Antibody swaps against a leucine rich repeat variant

The target is a leucine rich repeat variant: MIHTIEEFVRLRNSNIPAEYMRAGVDEAPLLIWKELIEKKPDMRVWVARNKTIPKEIIVALSKDDNPIVRDAIAAKYPLDMDIYLSLSKDPDEGIRARLTYNKGLPISILKEMSESDPSDFVKSQAIDRYQQRIT

The starting antibody Fv, with each chain numbered sequentially: VH: EVQLVQSGAEVKKPGESLKISCKGSGYAFSSFAIGWVRQMPGKGLEWMGYIKIKKGETRYSEKFKVQVTISADKSISTAYLQWSSLKASDTAMYYCARIDFFYGSLRLLDVWGQGTLVTVSS VL: DIVMTQTPLSLSVTPGQPASISCRSSQSVEDRYGYNLLHWYLQKPGQSPQLLIYEADDQASGVPDRFSGSGSGTDFTLKISRVEAEDVGVYYCMQSKQSPGTFGQGTKVEIK

A model of the two together, with the target as the first chain:
């Protein structure tokens, strides 16, 4: 378990594989995640990539101004329906493109993206992913 | 249905030219890239290069950059792999694949053609 | 070029048993955003390759849950929790971090 923001930063920045992998898989108290998001904006992408972060942190980071942080959330599954809906309408086409590969994306949202996404690129990806799911 | 359909098998002699094709359908062809992968008999997969269809921009791995030409005709949703002078060592299976780019440098070969067997016999 | 080294090159597995394949890269395939640009492909006998795992640990669409990927930086593993007859083929890791992309040598998986 990670107990301080300084510990998280050290683990993430370590050159030792066992240590920087801990930043991706170790739990931390909710207050530590909140403190990282507030005080260490450059660490938000690494918080988003941690596999154990609680729902409250996922929700907060899904609305982050930085599309790289939102992209890291779009790579997670399963997500709550409201997060899937929000990301499917994200202004950044790269995030919507990633979402079409998300194993947990509800088929109804994938279908809608395949029919109406404003990006030809995202729509094409969604068509292929939707077709694979219905076969 | 998203598909890549390649031209048929070829039997050639050393020194001959060859152009094989890869036709995409069921998606916005110009929004993607097409890559080419070689598999020599009994061997593994080798990346050859790709073309970004919209702008026609090509990138080759060093081994292949003087041996083949990658091109496309977006009006007919088709990419090409071309040799000006085949060698016996060009005998292989050649696959085309659609390249998905999303965030960063990610390049996924998510849809593959069926392959074109090229046999060059001396 | 980034060299990808797979071990073992051949694997015979009793049906229902686990299998594990290692892939090592000559340099890190982690991008500046923390994505490991390491992918796994399966080529079943007589077929084109198909994407199995992308970005080290994410399953492609339609891929059964028995396939999982792990690892980071230079060391990666593909695991099959219970090998089935349909899993026979050659498994390749591939890096897309640096151009040109490169494949491992392949690991042939057979049923014993």
């Amino acid at each position: 378990m990670i107990h301080t923001i300084e510990e998280f930063v050290r683990l993430r920045n370590s050159n030792i594989p066992a240590e920087y992998m801990r930043a991706g898989v170790d739990e931390a108290p909710l207050l530590i995640w909140k403190e990282l998001i507030e005080k260490k904006p450059d660490m938000r992408v690494w918080v988003a990539r941690n596999k154990t972060i609680p729902k409250e942190i996922i929700v907060a980071l899904s609305k982050d101004d930085n599309p790289i942080v939102r992209d890291a959330i779009a790579a997670k599954y399963p997500l709550d329906m409201d997060i899937y809906l929000s990301l499917s309408k994200d202004p950044d086409e790269g995030i919507r493109a990633r979402l079409t590969y998300n194993k947990g994306l509800p088929i109804s949202i994938l279908k809608e993206m395949s029919e109406s996404d404003p990006s030809d690129f995202v729509k094409s990806q969604a068509i292929d992913r939707y077709q694979q799911r219905i076969t | 249905e998203v598909q890549l359909v390649q031209s048929g098998a070829e039997v050639k002699k050393p020194g001959e030219s060859l152009k094989i094709s890869c036709k995409g359908s069921g998606y916005a062809f110009s929004s993607f890239a097409i890559g080419w992968v070689r598999q020599m008999p009994g061997k593994g997969l080798e990346w050859m290069g790709y073309i970004k269809i919209k702008k026609g921009e090509t990138r080759y791995s060093e081994k292949f950059k003087v041996q083949v030409t990658i091109s496309a005709d977006k009006s007919i949703s088709t990419a090409y792999l071309q040799w000006s002078s085949l060698k016996a060592s060009d005998t292989a299976m050649y696959y085309c694949a659609r390249i998905d780019f999303f965030y960063g440098s990610l390049r996924l070969l998510d849809v593959w053609g069926q392959g074109t067997l090229v046999t060059v016999s001396s | 070029d980034i060299v990808m080294t797979q071990t073992p090159l051949s694997l015979s597995v009793t049906p229902g048993q686990p299998a594990s394949i290692s892939c090592r890269s000559s340099q890190s395939v982690e991008d500046r955003y923390g994505y490991n640009l390491l992918h796994w492909y399966l080529q079943k006998p007589g077929q084109s390759p198909q994407l199995l795992i992308y970005e080290a640990d994410d399953q492609a669409s339609g891929v059964p849950d028995r396939f999982s990927g792990s690892g980071s930086g230079t060391d990666f593993t593909l695991k099959i929790s219970r090998v089935e007859a349909e899993d026979v083929g050659v498994y390749y890791c591939m890096q897309s971090k640096q151009s040109p992309g490169t494949f491992g040598q392949g690991t042939k998986v057979e049923i014993k």

All structures and outcomes here are computed predictions, unconfirmed by experiment.

Problem 1. The starting design is the template, the best design so far. Would swapping light tyrosine 54 to lysine make predicted binding better or worse?

Solution. Far worse, so the template stays. This framework tyrosine rests against target Tyr101 and hydrogen-bonds to its backbone. A flexible, charged lysine probably cannot replace that ring, though the variant has no reliable pose to inspect.

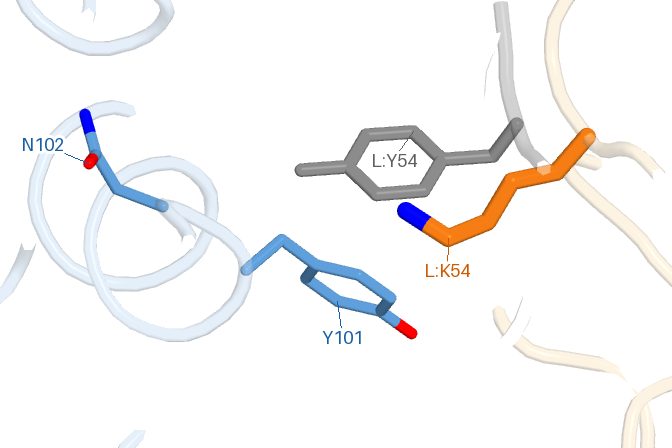
Light tyrosine 54 to lysine near target Tyr101 and Asn102, with the old side chain gray, the new one orange and target residues blue. Dashes in these pictures mark polar contacts in a single prediction; only those that persist from model to model count as bonds in the text.

Problem 2. Classify heavy alanine 28 to threonine as enhancing, reducing or neutral for predicted affinity.

Solution. Neutral, and the swap is not kept. In CDR-H1, alanine touches target Asp120 and hydrogen-bonds through its backbone to target Ser124. Threonine adds a side-chain bond to that serine but loses the aspartate contact, so gain and loss may cancel.

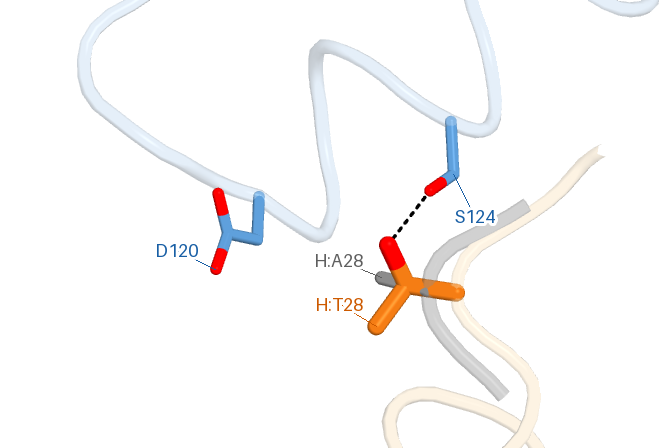
Heavy alanine 28 to threonine beside target Asp120 and Ser124.

Problem 3. Does heavy phenylalanine 101 to glycine strengthen the antibody's modelled hold on the target?

Solution. Yes, predicted binding strengthens, and glycine enters the template. This CDR-H3 phenylalanine only grazes target Phe121, and glycine merely brushes target Ala97, Phe121 and Gln125. However, neighboring heavy Phe102 now packs against target Ala97, while heavy Glu1 leaves target Gln131. Removing a bulky, underused ring may let the loop settle better.

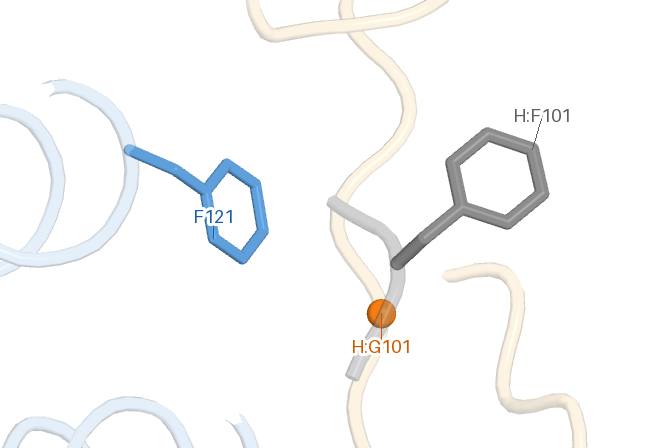
Heavy phenylalanine 101 to glycine beside target Phe121.

Problem 4. Consider heavy tyrosine 103 to phenylalanine, light glycine 34 to proline and light tyrosine 35 to proline together. Do they raise, lower or preserve predicted binding?

Solution. They lower it, and none is kept. In CDR-H3, phenylalanine retains the tyrosine's packing and adds target Pro67 and Ile95, but hydrogen bonds to target Asp92 and Arg98 disappear. In CDR-L1, light Pro34 loses glycine's backbone bond to target Arg49, while light Pro35 gives up bonds to target Asp71 and packing against target Arg98. Rigid prolines may distort the loop, but this round cannot apportion the blame.

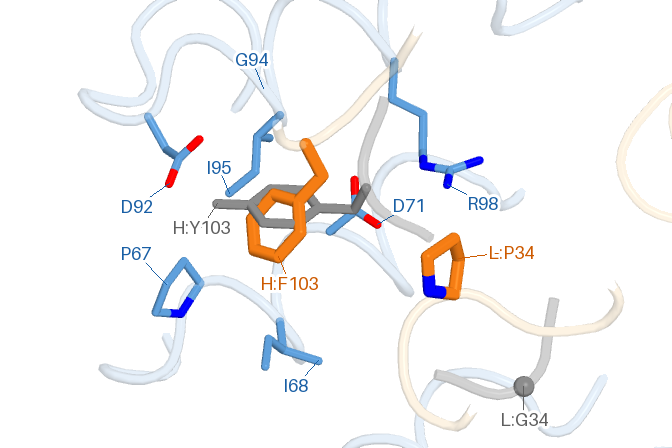
Heavy tyrosine 103 to phenylalanine and light glycine 34 to proline, with target residues including Asp71, Asp92 and Arg98.

Problem 5. Would light tyrosine 35 to phenylalanine make computed binding worse or better?

Solution. Neither, so tyrosine stays. Without the hydroxyl, the bonds to target Asp71 vanish, but the ring still lies against target Arg49 and Arg98 and now meets target Ala72 and Ala75. Either those bonds contribute little or the added nonpolar contact compensates.

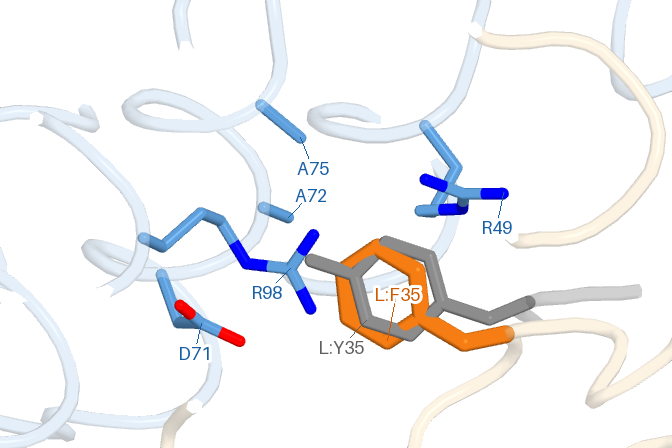
Light tyrosine 35 to phenylalanine among target Arg49, Asp71, Ala72, Ala75 and Arg98.

Problem 6. Classify the combination of heavy phenylalanine 32 to methionine, light tyrosine 54 to phenylalanine and light serine 61 to lysine: is it enhancing, reducing or neutral for predicted affinity?

Solution. Strongly reducing, and the template stands. In CDR-H1, heavy Phe32 sits against target Phe121, Ser124 and Gln125. Light Tyr54 bonds to the backbone of target Tyr101, and light Ser61, in CDR-L2, bonds to target Gln132 beside target Arg129. The swaps remove a ring, delete a bonding hydroxyl and put positive charge near an arginine. Any could hurt, and the variant yields no dependable pose to distinguish them.

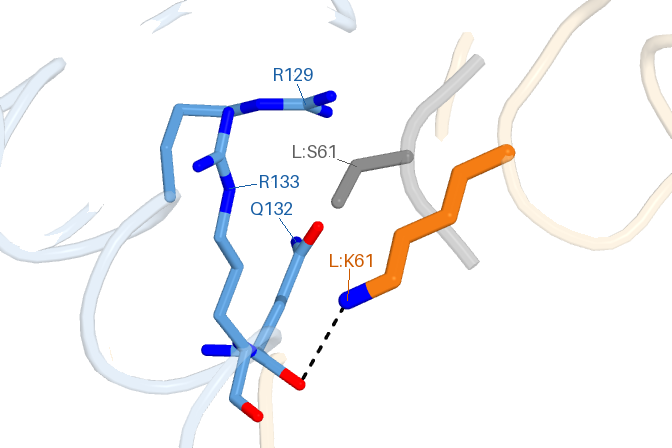
Light serine 61 to lysine near target Arg129, Gln132 and Arg133.

Problem 7. Does light tyrosine 35 to glutamate strengthen predicted binding?

Solution. No, it becomes far weaker, and the swap is dropped. The variant cannot be placed confidently on the target. Although target Arg49 and Arg98 might seem to welcome an acid, the tyrosine also bonds to target Asp71. Since phenylalanine is tolerated, the likely trouble is losing the ring while bringing negative charge near that aspartate.

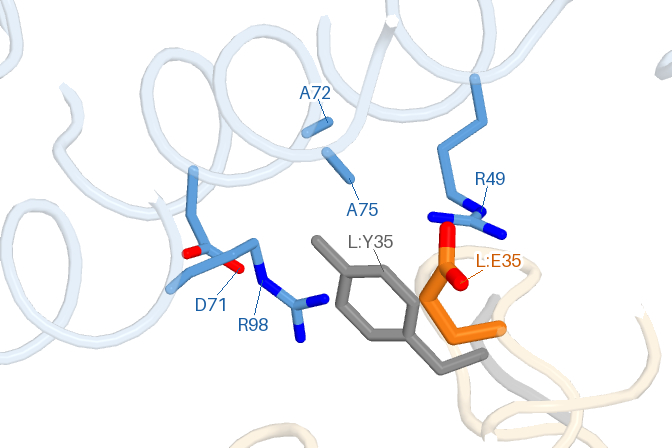
Light tyrosine 35 to glutamate, laid onto the template's pose, with target Arg49, Asp71, Ala72, Ala75 and Arg98.

Problem 8. Consider heavy phenylalanine 32 to tyrosine. Does it raise, lower or preserve modelled binding?

Solution. It lowers it, so phenylalanine remains. Tyrosine keeps contact with target Phe121 but loses target Ser124 and Gln125. Heavy Ala28 and Asp100 also lose their packing against target Asp120 and Gln125, respectively. The ring's seat on this helix apparently accommodates an extra hydroxyl poorly.

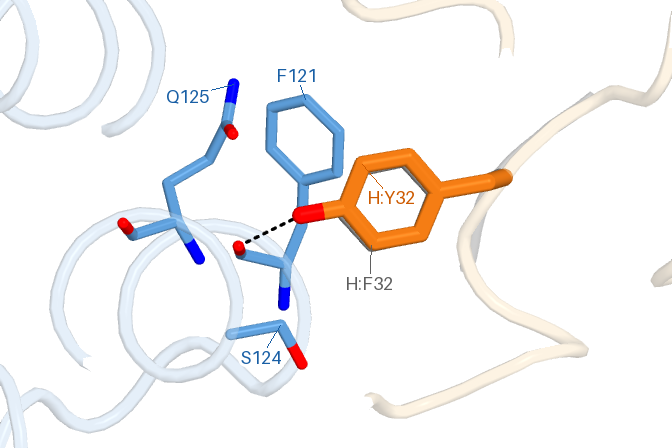
Heavy phenylalanine 32 to tyrosine beside target Phe121, Ser124 and Gln125.

Problem 9. Would light alanine 60 to tyrosine be expected to make binding worse or better?

Solution. Better, and tyrosine joins the template. The CDR-L2 alanine makes no consistent target contact. Tyrosine reaches target Tyr101 and Arg129 and hydrogen-bonds to target Arg129 and Gln132. A broad ring with a polar tip suits such neighbors, and the gain seems to outweigh light Tyr35 losing its bond to the backbone of target Asp71.

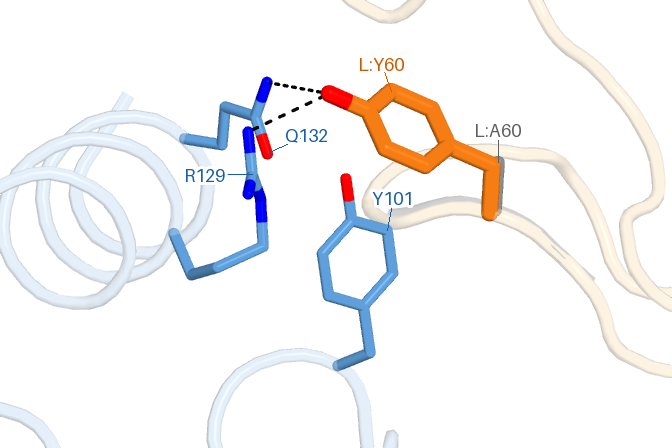
Light alanine 60 to tyrosine with target Tyr101, Arg129 and Gln132.

Problem 10. Taken together, are heavy aspartate 110 to alanine, light lysine 97 to isoleucine and light proline 100 to valine enhancing, reducing or neutral for predicted affinity?

Solution. Enhancing, and all three enter the template. The CDR-H3 aspartate bonds to target Tyr101 and forms a salt bridge with target Arg129, but sits near negatively charged target Asp128. Alanine sheds both the bonds and the repulsion, only skimming target Tyr101. Neither light position, both in CDR-L3, steadily touches the target before or after.

Elsewhere, heavy Val2 gains contact with target Ile127 and Gln131, and heavy Tyr27 with target Ser124, while light Glu30 loses its salt bridge to target Arg12. Charge relief or loop adjustment could explain the result, but no single swap can take credit.

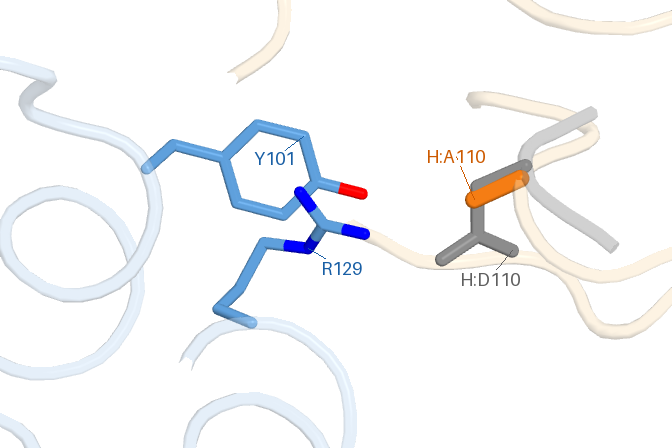
Heavy aspartate 110 to alanine near target Tyr101 and Arg129.

Problem 11. Does light glutamate 55 to aspartate tighten the predicted hold on the target?

Solution. No, it stays roughly where it was, and glutamate remains. Both acids form a salt bridge from CDR-L2 to target Arg98, suggesting that the flexible arginine accommodates either length.

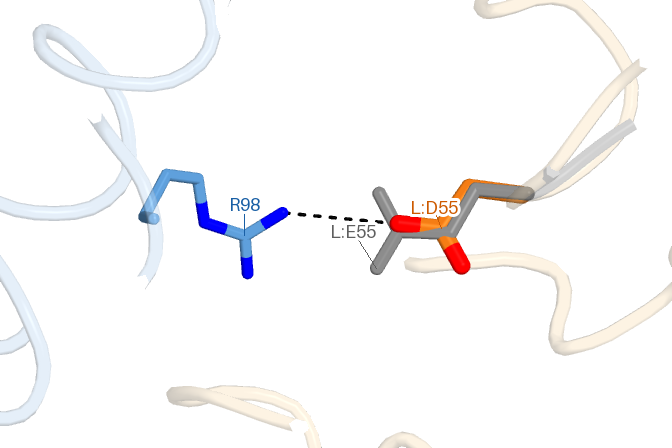
Light glutamate 55 to aspartate beside target Arg98.

Problem 12. Consider heavy tyrosine 27 to serine. Is computed binding raised, lowered or preserved?

Solution. Lowered, so the template is unchanged. This CDR-H1 tyrosine leans on target Ser124, whereas serine makes no lasting contact. Heavy Val2 also loses target Ile127 and Gln131, and heavy Ala28 loses its backbone bond to target Ser124. The ring may brace this whole edge, and a new backbone bond between heavy Tyr103 and target Gly94 apparently cannot compensate.

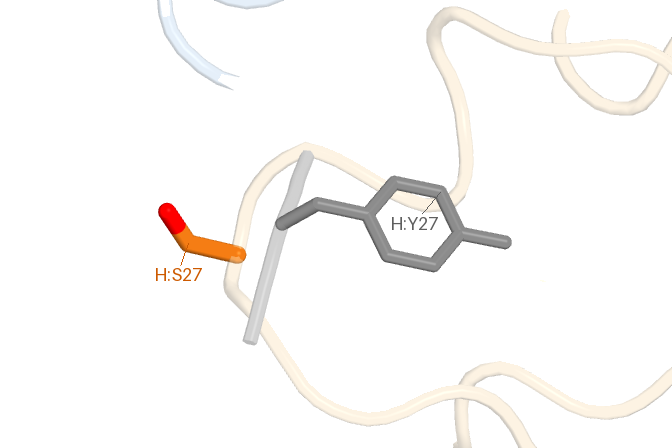
Heavy tyrosine 27 to serine, with the old binder laid onto the new pose and no target residue close enough to draw.

Problem 13. Would heavy alanine 28 to serine, heavy glycine 101 to lysine and heavy tyrosine 103 to arginine together make predicted binding worse or better?

Solution. Neither, and none is adopted. Serine reproduces alanine's contacts. Lysine keeps the backbone bond that glycine now makes to target Gln125 and adds packing against target Phe121. Arginine replaces the hydrogen bond to target Asp92 with a salt bridge but loses contact with target Ile68 and Ile95. The swaps may each be harmless, or they may offset one another.

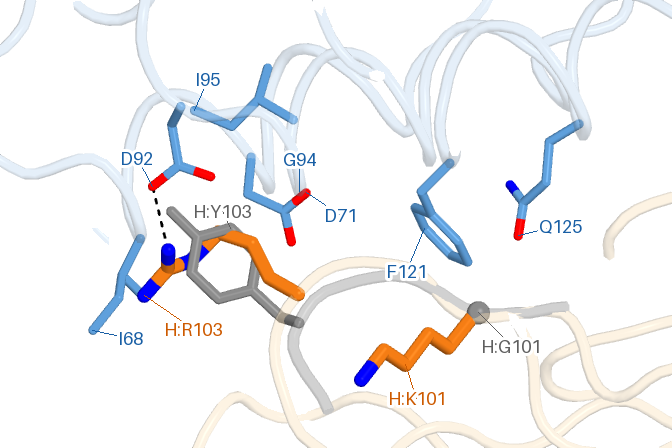
Heavy tyrosine 103 to arginine and heavy glycine 101 to lysine, with target residues including Ile68, Asp92, Phe121 and Gln125.

Problem 14. Classify heavy leucine 108 to tyrosine: is it enhancing, reducing or neutral for predicted affinity?

Solution. Reducing, so leucine stays. Either side chain contacts target Tyr101 from CDR-H3, but after the swap heavy Tyr103 loses its packing against target Asp71 and its bond to target Asp92. The larger residue probably disturbs the rest of the loop.

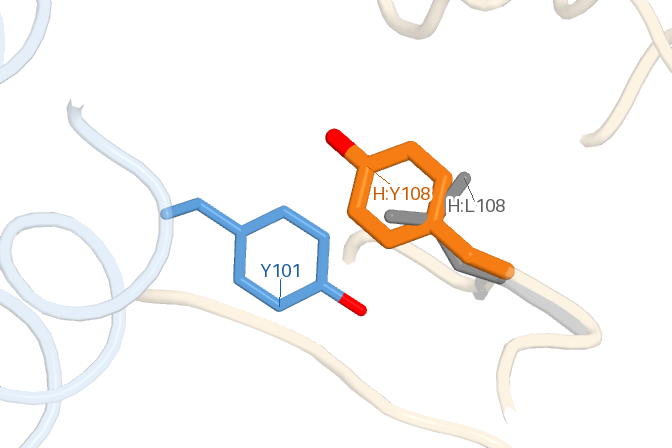
Heavy leucine 108 to tyrosine beside target Tyr101.

The best design is the template from round 10, predicted to bind far better than the start. It carries heavy Gly101 and Ala110 with light Tyr60, Ile97 and Val100.

Its sequence is: VH: EVQLVQSGAEVKKPGESLKISCKGSGYAFSSFAIGWVRQMPGKGLEWMGYIKIKKGETRYSEKFKVQVTISADKSISTAYLQWSSLKASDTAMYYCARIDGFYGSLRLLAVWGQGTLVTVSS VL: DIVMTQTPLSLSVTPGQPASISCRSSQSVEDRYGYNLLHWYLQKPGQSPQLLIYEADDQYSGVPDRFSGSGSGTDFTLKISRVEAEDVGVYYCMQSIQSVGTFGQGTKVEIK

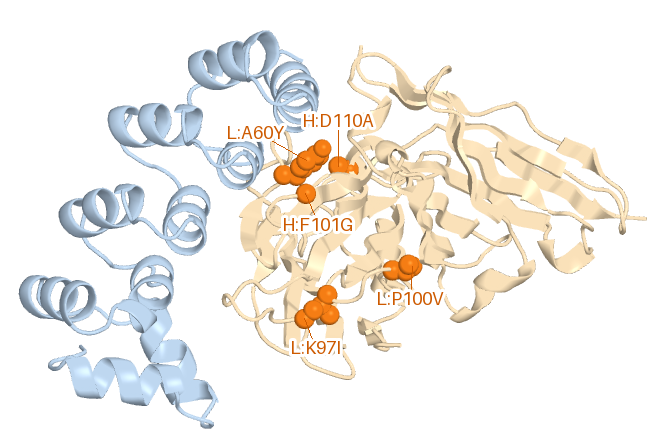
The final complex, with the target pale blue, the binder pale orange and side chains that differ from the start as orange spheres.

The predictions favor surrounding target Tyr101 with well-fitted side chains: tyrosines at light 54 and 60, and leucine at heavy 108. Heavy Asp100 and Phe102 also contact it, though neither is varied. Along the target helix bearing Phe121 and Ser124, they favor heavy Tyr27 and Phe32. Target Arg98 is served by an aromatic ring at light 35 and either acid at light 55. Heavy 103 appears to suit a side chain that both packs and bonds to target Asp92. Heavy Ala110 is supported only together with light Ile97 and Val100.

The predictions disfavor lysine at light 54, glutamate at light 35, serine at heavy 27, phenylalanine at heavy 101 and tyrosine at heavy 32 or 108. Prolines at light 34 and 35 are suspect, though never tested alone. Overall, they favor added bulk where it reaches unused target surface without displacing neighboring contacts.